Side-chain edits in a minibinder for an actinomycete stress-response A/B barrel protein

The binding site on this stress-response A/B barrel domain-containing protein from Actinomycetes places nonpolar side chains right beside acidic ones. A binder has to cover a mostly helical surface, bordered by strands, where burying the former is favorable but stripping water from the latter is costly. The variants below of an 80-residue minibinder are ranked against that site. All structures and binding outcomes are computed rather than measured, and rest on predicted complexes and the scoring of their interfaces.

Target sequence: MTFHHVVAISWTRSIDDSNISAFAIALDQLSAECTELLHAYAHGRDISSRDVSSDYGISAAFHDPTGYAEYDVHPAHIRAKELLSKFAAKYTVVQFEA

Starting binder sequence: GSVEELDRRILALIFEAMRRLEAGAPPEETYQLIAAEAKAQGITALDMLQAVQRNEHKMSPDELMAVALTAVKIMRAIEQ

The predicted pose of the binder on its target:
Amino acid sequence: MTFHHVVAISWTRSIDDSNISAFAIALDQLSAECTELLHAYAHGRDISSRDVSSDYGISAAFHDPTGYAEYDVHPAHIRAKELLSKFAAKYTVVQFEA
Amino acid sequence: GSVEELDRRILALIFEAMRRLEAGAPPEETYQLIAAEAKAQGITALDMLQAVQRNEHKMSPDELMAVALTAVKIMRAIEQ
Repeated sequence: MTFHHVVAISWTRSIDDSNISAFAIALDQLSAECTELLHAYAHGRDISSRDVSSDYGISAAFHDPTGYAEYDVHPAHIRAKELLSKFAAKYTVVQFEA
Repeated sequence: GSVEELDRRILALIFEAMRRLEAGAPPEETYQLIAAEAKAQGITALDMLQAVQRNEHKMSPDELMAVALTAVKIMRAIEQ
């Protein structure tokens, strides 16, 4: 069983490309520091541009729920969440096993 | 409901581990002891993760961090 953690983010009106780049770098660092916990980790800007679309996505696959729990408390995740709190107007989370 | 009762039992196990550690108990032996009790109650690592997530709003940031870190250790012991 793989534990999936999916996030869809909508930015604040004040967001700019340097903010998005800083967030992407923080996520790259986070995934690199958590590589043993992850089966896969991807993130990026929305390319669909639909009314139902968010602005940015994260798709994480952990080997097990404990891997997600360790990721969640990781210092690099805390840093990423600080940026998210500044840049996101809204975000939603879905977690599932498959 | 039954979810709230399950969560209360899980959080009690995590706090028991924390109390034992504060009293000087060996960490690994404590995690294994609490994990064995969790398994005897049919509690999975996923159940434990979900209990912490559902109840994070009831804890201060410092308490949540301590609980989450302890839970990770117990969860790994459950999976052994």

The starting binder meets the target with helices 3 and 4. On helix 3, L46 and L49 lie against target F3 and P65, and Q53 reaches target Q95. On helix 4, M65, L69, V72, M75, R76 and E79 follow the target surface from I78 and V73 back to D64. Each round edits the best design so far, called the baseline, and is compared with it.

Round 1. With M75T in binder helix 4, the design ranks far lower than the baseline. The methionine rests against target P65, T66 and A69, whereas the threonine variant cannot be placed reliably on the target. A short, polar, β-branched side chain probably fails to cover the surface that the long, flexible methionine reaches. M75 is retained.

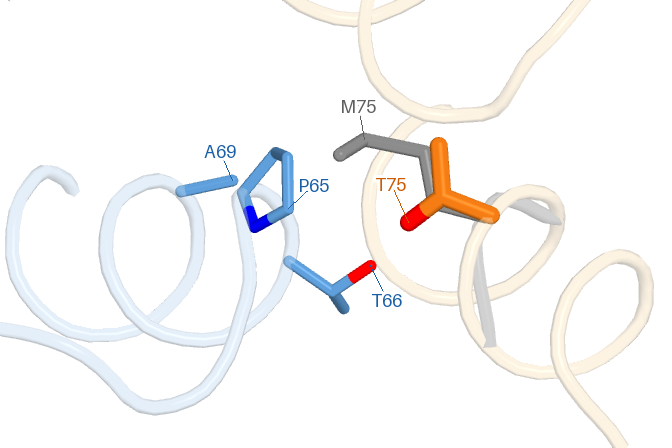
M75T laid onto the earlier design's pose, with the old side chain in gray, the new one in orange and target P65, T66 and A69 in blue. Dashes in these pictures mark polar contacts in a single prediction; some don't hold up in repeat predictions, and the text doesn't count them.

Round 2. M75S, at the same binder position, is expected to reduce affinity greatly. Again no trustworthy arrangement of the complex emerges. Serine is unbranched, so branching cannot explain both results. The likelier common cause is the loss of nonpolar bulk over target P65, T66 and A69, and the methionine stays.

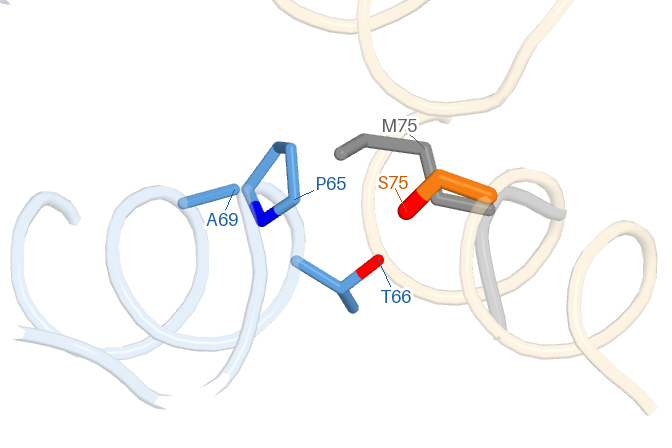
M75S superimposed on the earlier design's pose, beside target P65, T66 and A69.

Round 3. Q53V in binder helix 3 gives a much poorer predicted binder. Glutamine forms a hydrogen bond with Q95 on a target strand, and with valine the binding mode becomes uncertain. Valine has neither the reach nor the amide for that bond, which suggests that this polar link helps position helix 3. The edit is dropped.

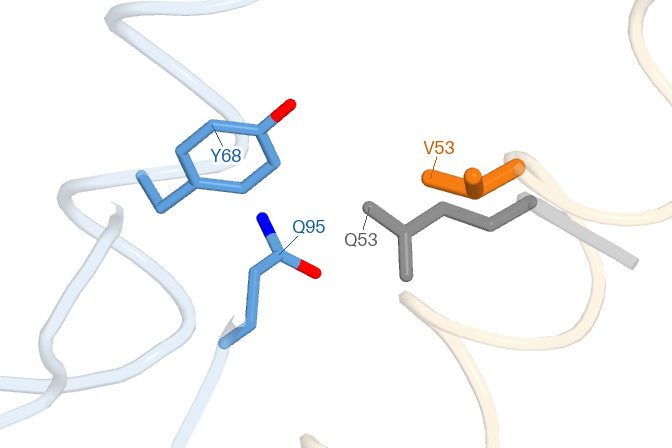
Binder edit Q53V with target Y68 and Q95.

Round 4. The helix 3 variant L46T is predicted to bind more weakly. Leucine touches target F3 and P65. Threonine keeps P65 but trades F3 for contact and a hydrogen bond with target E97. Elsewhere, binder L49 loses target P65, while binder E79 comes against target D64. The new hydrogen bond apparently does not repay the lost nonpolar packing, and L46 is kept.

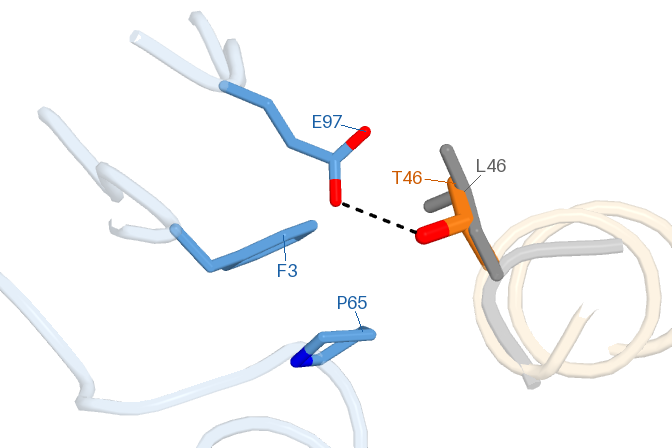
Binder edit L46T among target F3, P65 and E97.

Round 5. L49Y, a turn further along binder helix 3, is far inferior by the score. Leucine sits among target F3, P65, Y68 and A69. Tyrosine holds F3 and Y68, leaves P65 and A69, and hydrogen-bonds to target Q95. Meanwhile binder Q53 loses its own bond to Q95, and binder L46 loses target F3. The larger ring seems to make its contacts at its neighbors' expense, and the baseline stands.

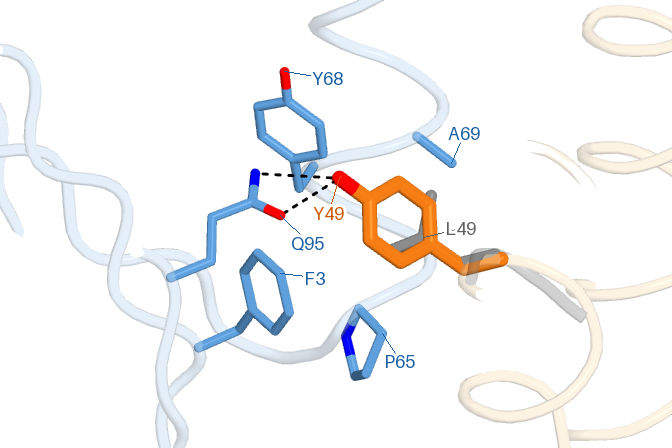
Binder edit L49Y with target F3, P65, Y68, A69 and Q95.

Round 6. L49P leaves the binder ranking far lower. The leucine's contacts around target F3 and Y68 have no dependable counterpart, because the variant does not settle into a credible complex. Proline lacks a backbone amide hydrogen and tends to distort a helix from within, so it may disturb helix 3 as well as remove packing. It is not adopted.

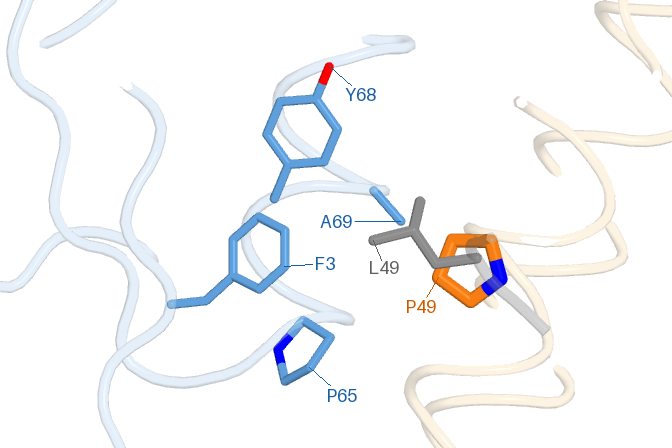
L49P laid onto the earlier design's pose, with target F3, P65, Y68 and A69.

Round 7. M75F, R76T and E79N, made together in binder helix 4, are expected to reduce affinity sharply. In the baseline, M75 covers target P65, T66 and A69, R76 forms a salt bridge with target E70, and E79 hydrogen-bonds to target T66. The variant has no reliable placement. A rigid ring at 75 or the missing charge at 76 could be responsible, but the effects cannot be separated. All three edits are discarded.

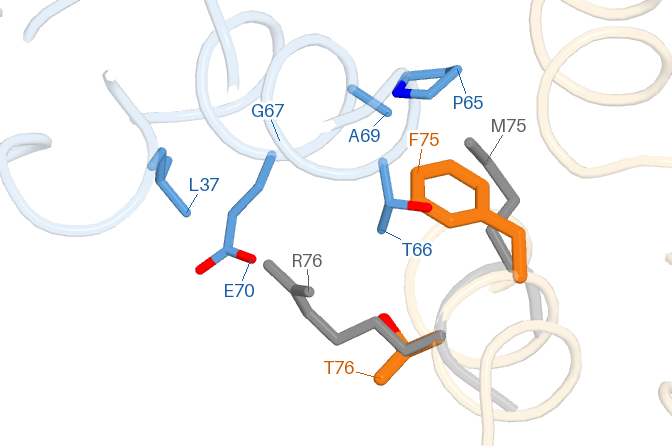
M75F and R76T on the earlier design's pose, near target P65, T66, A69 and E70.

Round 8. A45P in binder helix 3 yields a better predicted binder. Alanine and proline alike only graze target T66, although binder E79 now also lies against that threonine. These contacts explain little. Position 45 is early in the helix, where proline is more easily accommodated than in the middle, and it may steady the local backbone. A45P enters the baseline.

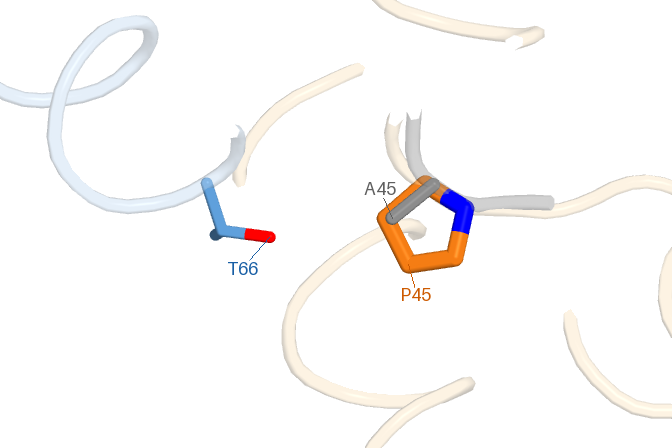
Binder edit A45P next to target T66.

Round 9. With V72K in helix 4, the binder is predicted to bind much more weakly. Valine contacts target A69 and E70, and lysine keeps both while extending to target V73. Binder M75 picks up target P65, but binder L49 loses target A69. No salt bridge appears despite the nearby acid, so the lysine may crowd a spot suited to a compact nonpolar group. Valine remains.

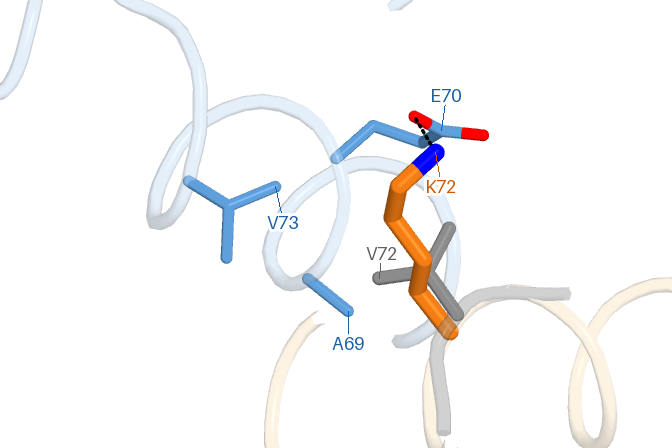
Binder edit V72K facing target A69, E70 and V73.

Round 10. The combination of binder edits F15R, S60P and L69K ranks higher. Position 15 in helix 1 and position 60 in a loop make no persistent contact with the target before or after. In helix 4, K69 lies against target V73 as the leucine did, presumably through its methylene groups. Added positive charge might suit this acidic site, and proline might stiffen the loop, but no single edit can be credited. All three are carried forward.

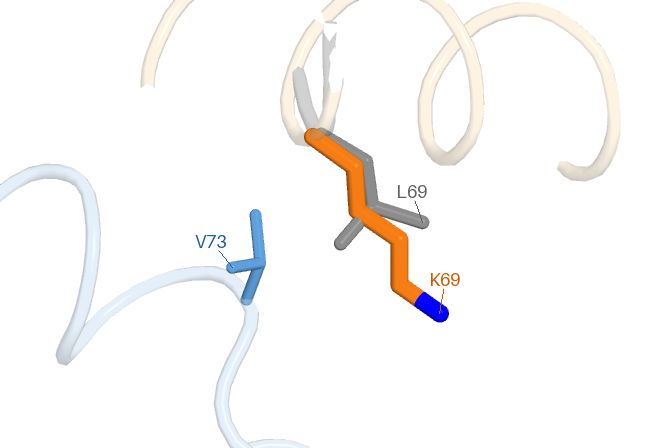
Binder edit L69K alongside target V73.

Round 11. L49Q in helix 3 makes a poorer predicted binder. Of the leucine's target partners, F3, P65, Y68 and A69, glutamine retains only Y68. Binder Q50 and Q53 gain hydrogen bonds to target Q95 and Y68 respectively, and binder L46 gains target F3, while binder R76 loses a salt bridge that this baseline makes with target D64. The added bonds seem not to make up for a polar amide in a nonpolar setting. The edit is set aside.

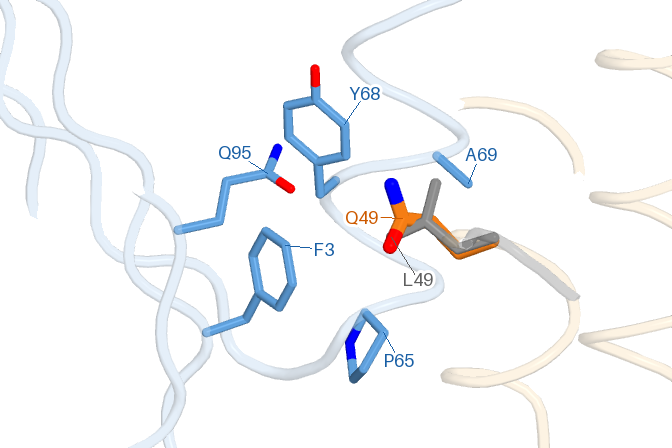
Binder edit L49Q with target F3, P65, Y68, A69 and Q95.

Round 12. V72R in binder helix 4 is greatly inferior by the score. Like lysine, arginine touches target A69, E70 and V73 without forming a salt bridge. Binder M75 again gains target P65 and binder L49 again loses target A69, and the bridge from binder R76 to target D64 also goes. The repeated pattern suggests that long, charged side chains fit poorly here and shift the surrounding packing. The baseline keeps V72.

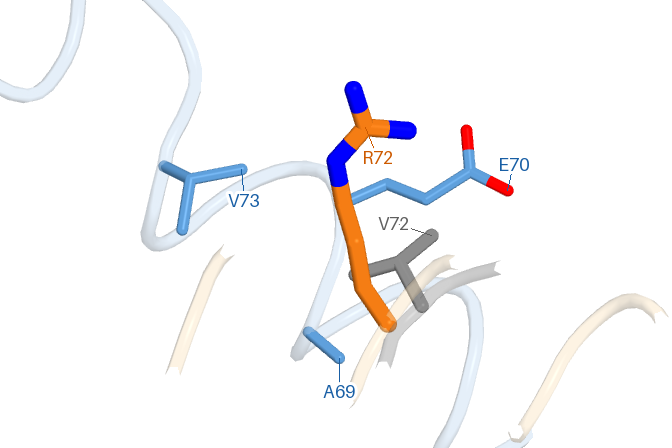
Binder edit V72R facing target A69, E70 and V73.

Round 13. A binder carrying P45R, L46K and K69Y ranks far lower. Beforehand, P45 skims target T66, L46 rests on target P65, and K69 on target V73. Afterward the complex is too uncertain for contacts to be read. Losing leucine 46 would fit round 4, and losing proline 45 would fit round 8, but the cause is not isolated. None of the edits is kept.

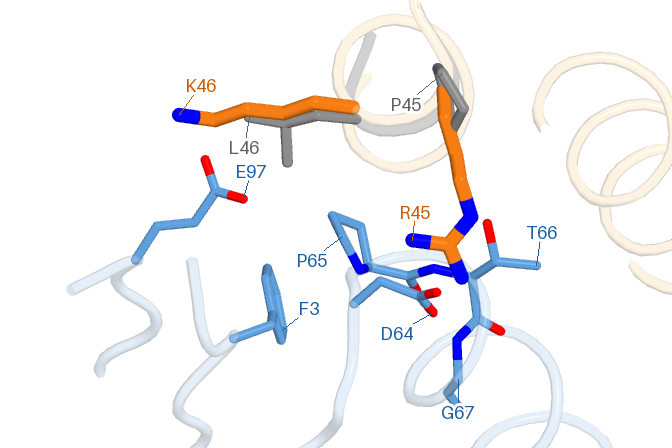
P45R and L46K laid onto the earlier design's pose, near target F3, D64, P65, T66 and E97.

Round 14. N55Q in binder helix 3 leaves predicted affinity about the same. Neither amide engages the target consistently, so an extra methylene plausibly matters little. Binder L46 gains contact with target F3 without moving the rank appreciably. The baseline continues with N55.

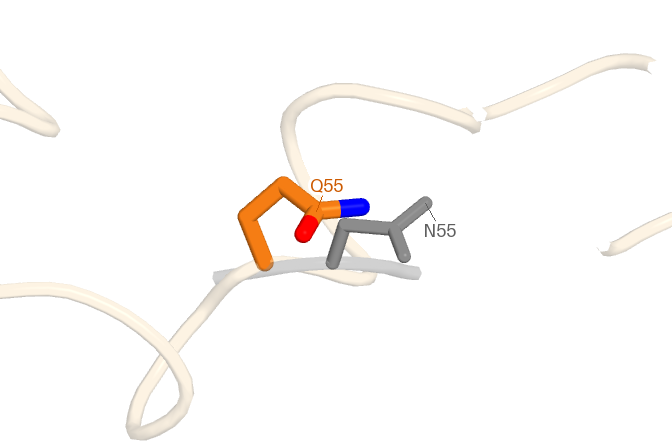
Binder edit N55Q, with no target residue close enough to be drawn.

Round 15. A68K in binder helix 4 is expected to enhance affinity. Alanine scarcely reaches target V73. Lysine lies along target D72 and V73 and forms a salt bridge with D72, and binder L46 gains target F3. Since that last contact also appears in round 14 without benefit, the gain more likely comes from the lysine itself, whose hydrocarbon stem and charged tip match adjacent nonpolar and acidic residues. A68K joins the baseline.

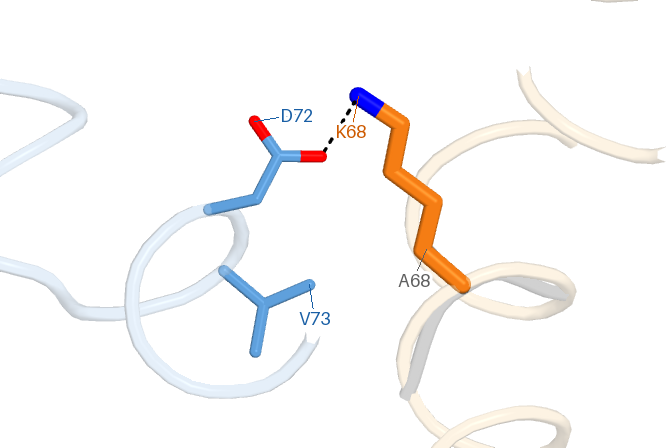
Binder edit A68K beside target D72 and V73.

Round 16. The helix 3 variant L49F is predicted to bind far more weakly. In this baseline the leucine contacts target F3, P65 and Y68, and phenylalanine gives up P65. As with tyrosine, binder L46 loses target F3 and binder Q53 loses its hydrogen bond to target Q95. Because phenylalanine has no hydroxyl, the shared damage points to the size and shape of the ring. L49 stays.

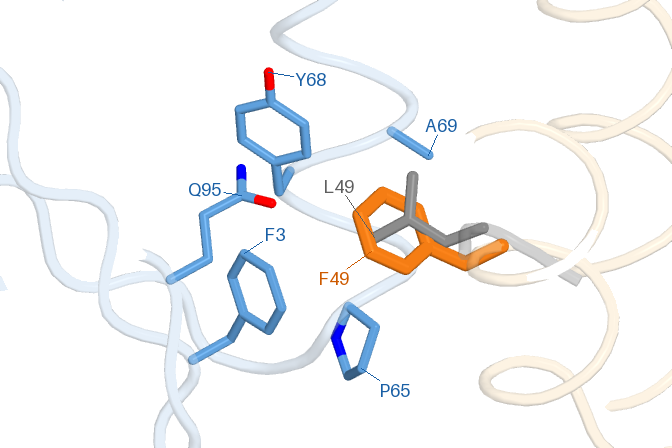
Binder edit L49F with target F3, P65, Y68, A69 and Q95.

Round 17. E79G, at the end of binder helix 4, ranks about level with the baseline. Glutamate touches and hydrogen-bonds to target T66, but also sits near the like charge of target D64. Glycine makes no lasting contact, and binder M75 gains target P65. Relief of repulsion may offset the lost bond, or this terminal position may simply contribute little. E79 is retained.

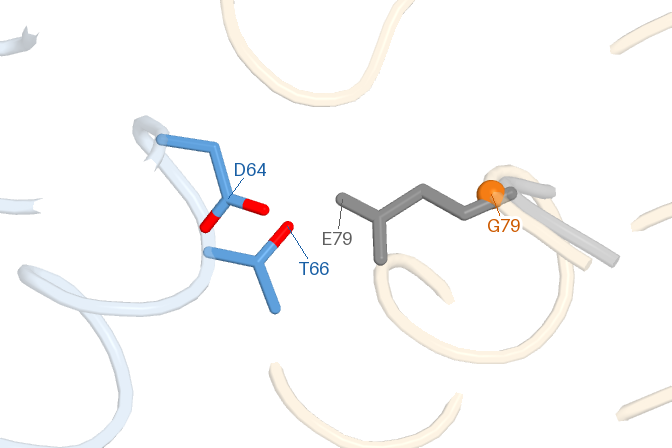
Binder edit E79G near target D64 and T66.

Round 18. L49V in binder helix 3 is roughly equivalent by the score. Valine keeps target P65 and Y68 but no longer reaches F3, and binder Q53 gains a hydrogen bond to target Y68. A somewhat smaller aliphatic group thus appears acceptable, probably because it stays nonpolar without displacing its neighbors. The edit is not carried forward.

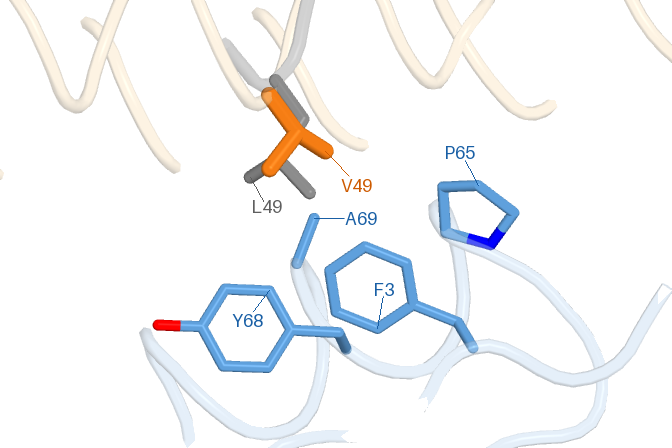
Binder edit L49V among target F3, P65, Y68 and A69.

The best design overall is the baseline set in round 15, which differs from the start by F15R, A45P, S60P, A68K and L69K. It ranks far higher than the starting design, and its interface is predicted with confidence.

Final binder sequence: GSVEELDRRILALIREAMRRLEAGAPPEETYQLIAAEAKAQGITPLDMLQAVQRNEHKMPPDELMAVKKTAVKIMRAIEQ

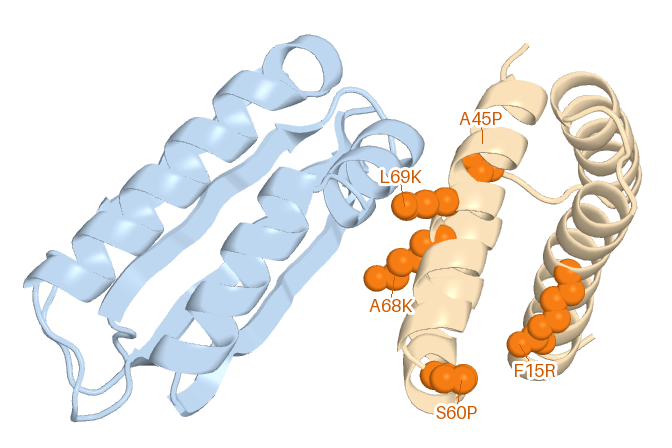
The whole final complex, with the target in pale blue, the binder in pale orange and the side chains that differ from the start as orange spheres.

For this target, the predictions favor an aliphatic core flanked by polar partners. On binder helix 3, that means leucine at 46 against target F3 and P65, leucine or valine at 49 against target P65 and Y68, and glutamine at 53 to hydrogen-bond with target Q95. On helix 4, it means a compact valine at 72 over target A69 and E70, and a long, nonpolar methionine at 75 over target T66 and A69. Binder M65 covers target V73 and I78, although no round tests it.

Positive charge is favored where it can pair with an acid, most clearly as binder K68 with target D72. Binder R76 pairs similarly with target E70 but is never edited alone. Proline is favored at binder position 45, whereas R15, P60 and K69 are supported only as a group. Binder positions 55 and 79 tolerate the substitutions tried.

The predictions argue against aromatic rings, glutamine or proline at binder position 49, small polar residues at 46 or 75, valine at 53, and long basic side chains at 72. Even on this acidic surface, an added charge or hydrogen bond is not expected to help when it displaces a well-fitted nonpolar side chain from the core.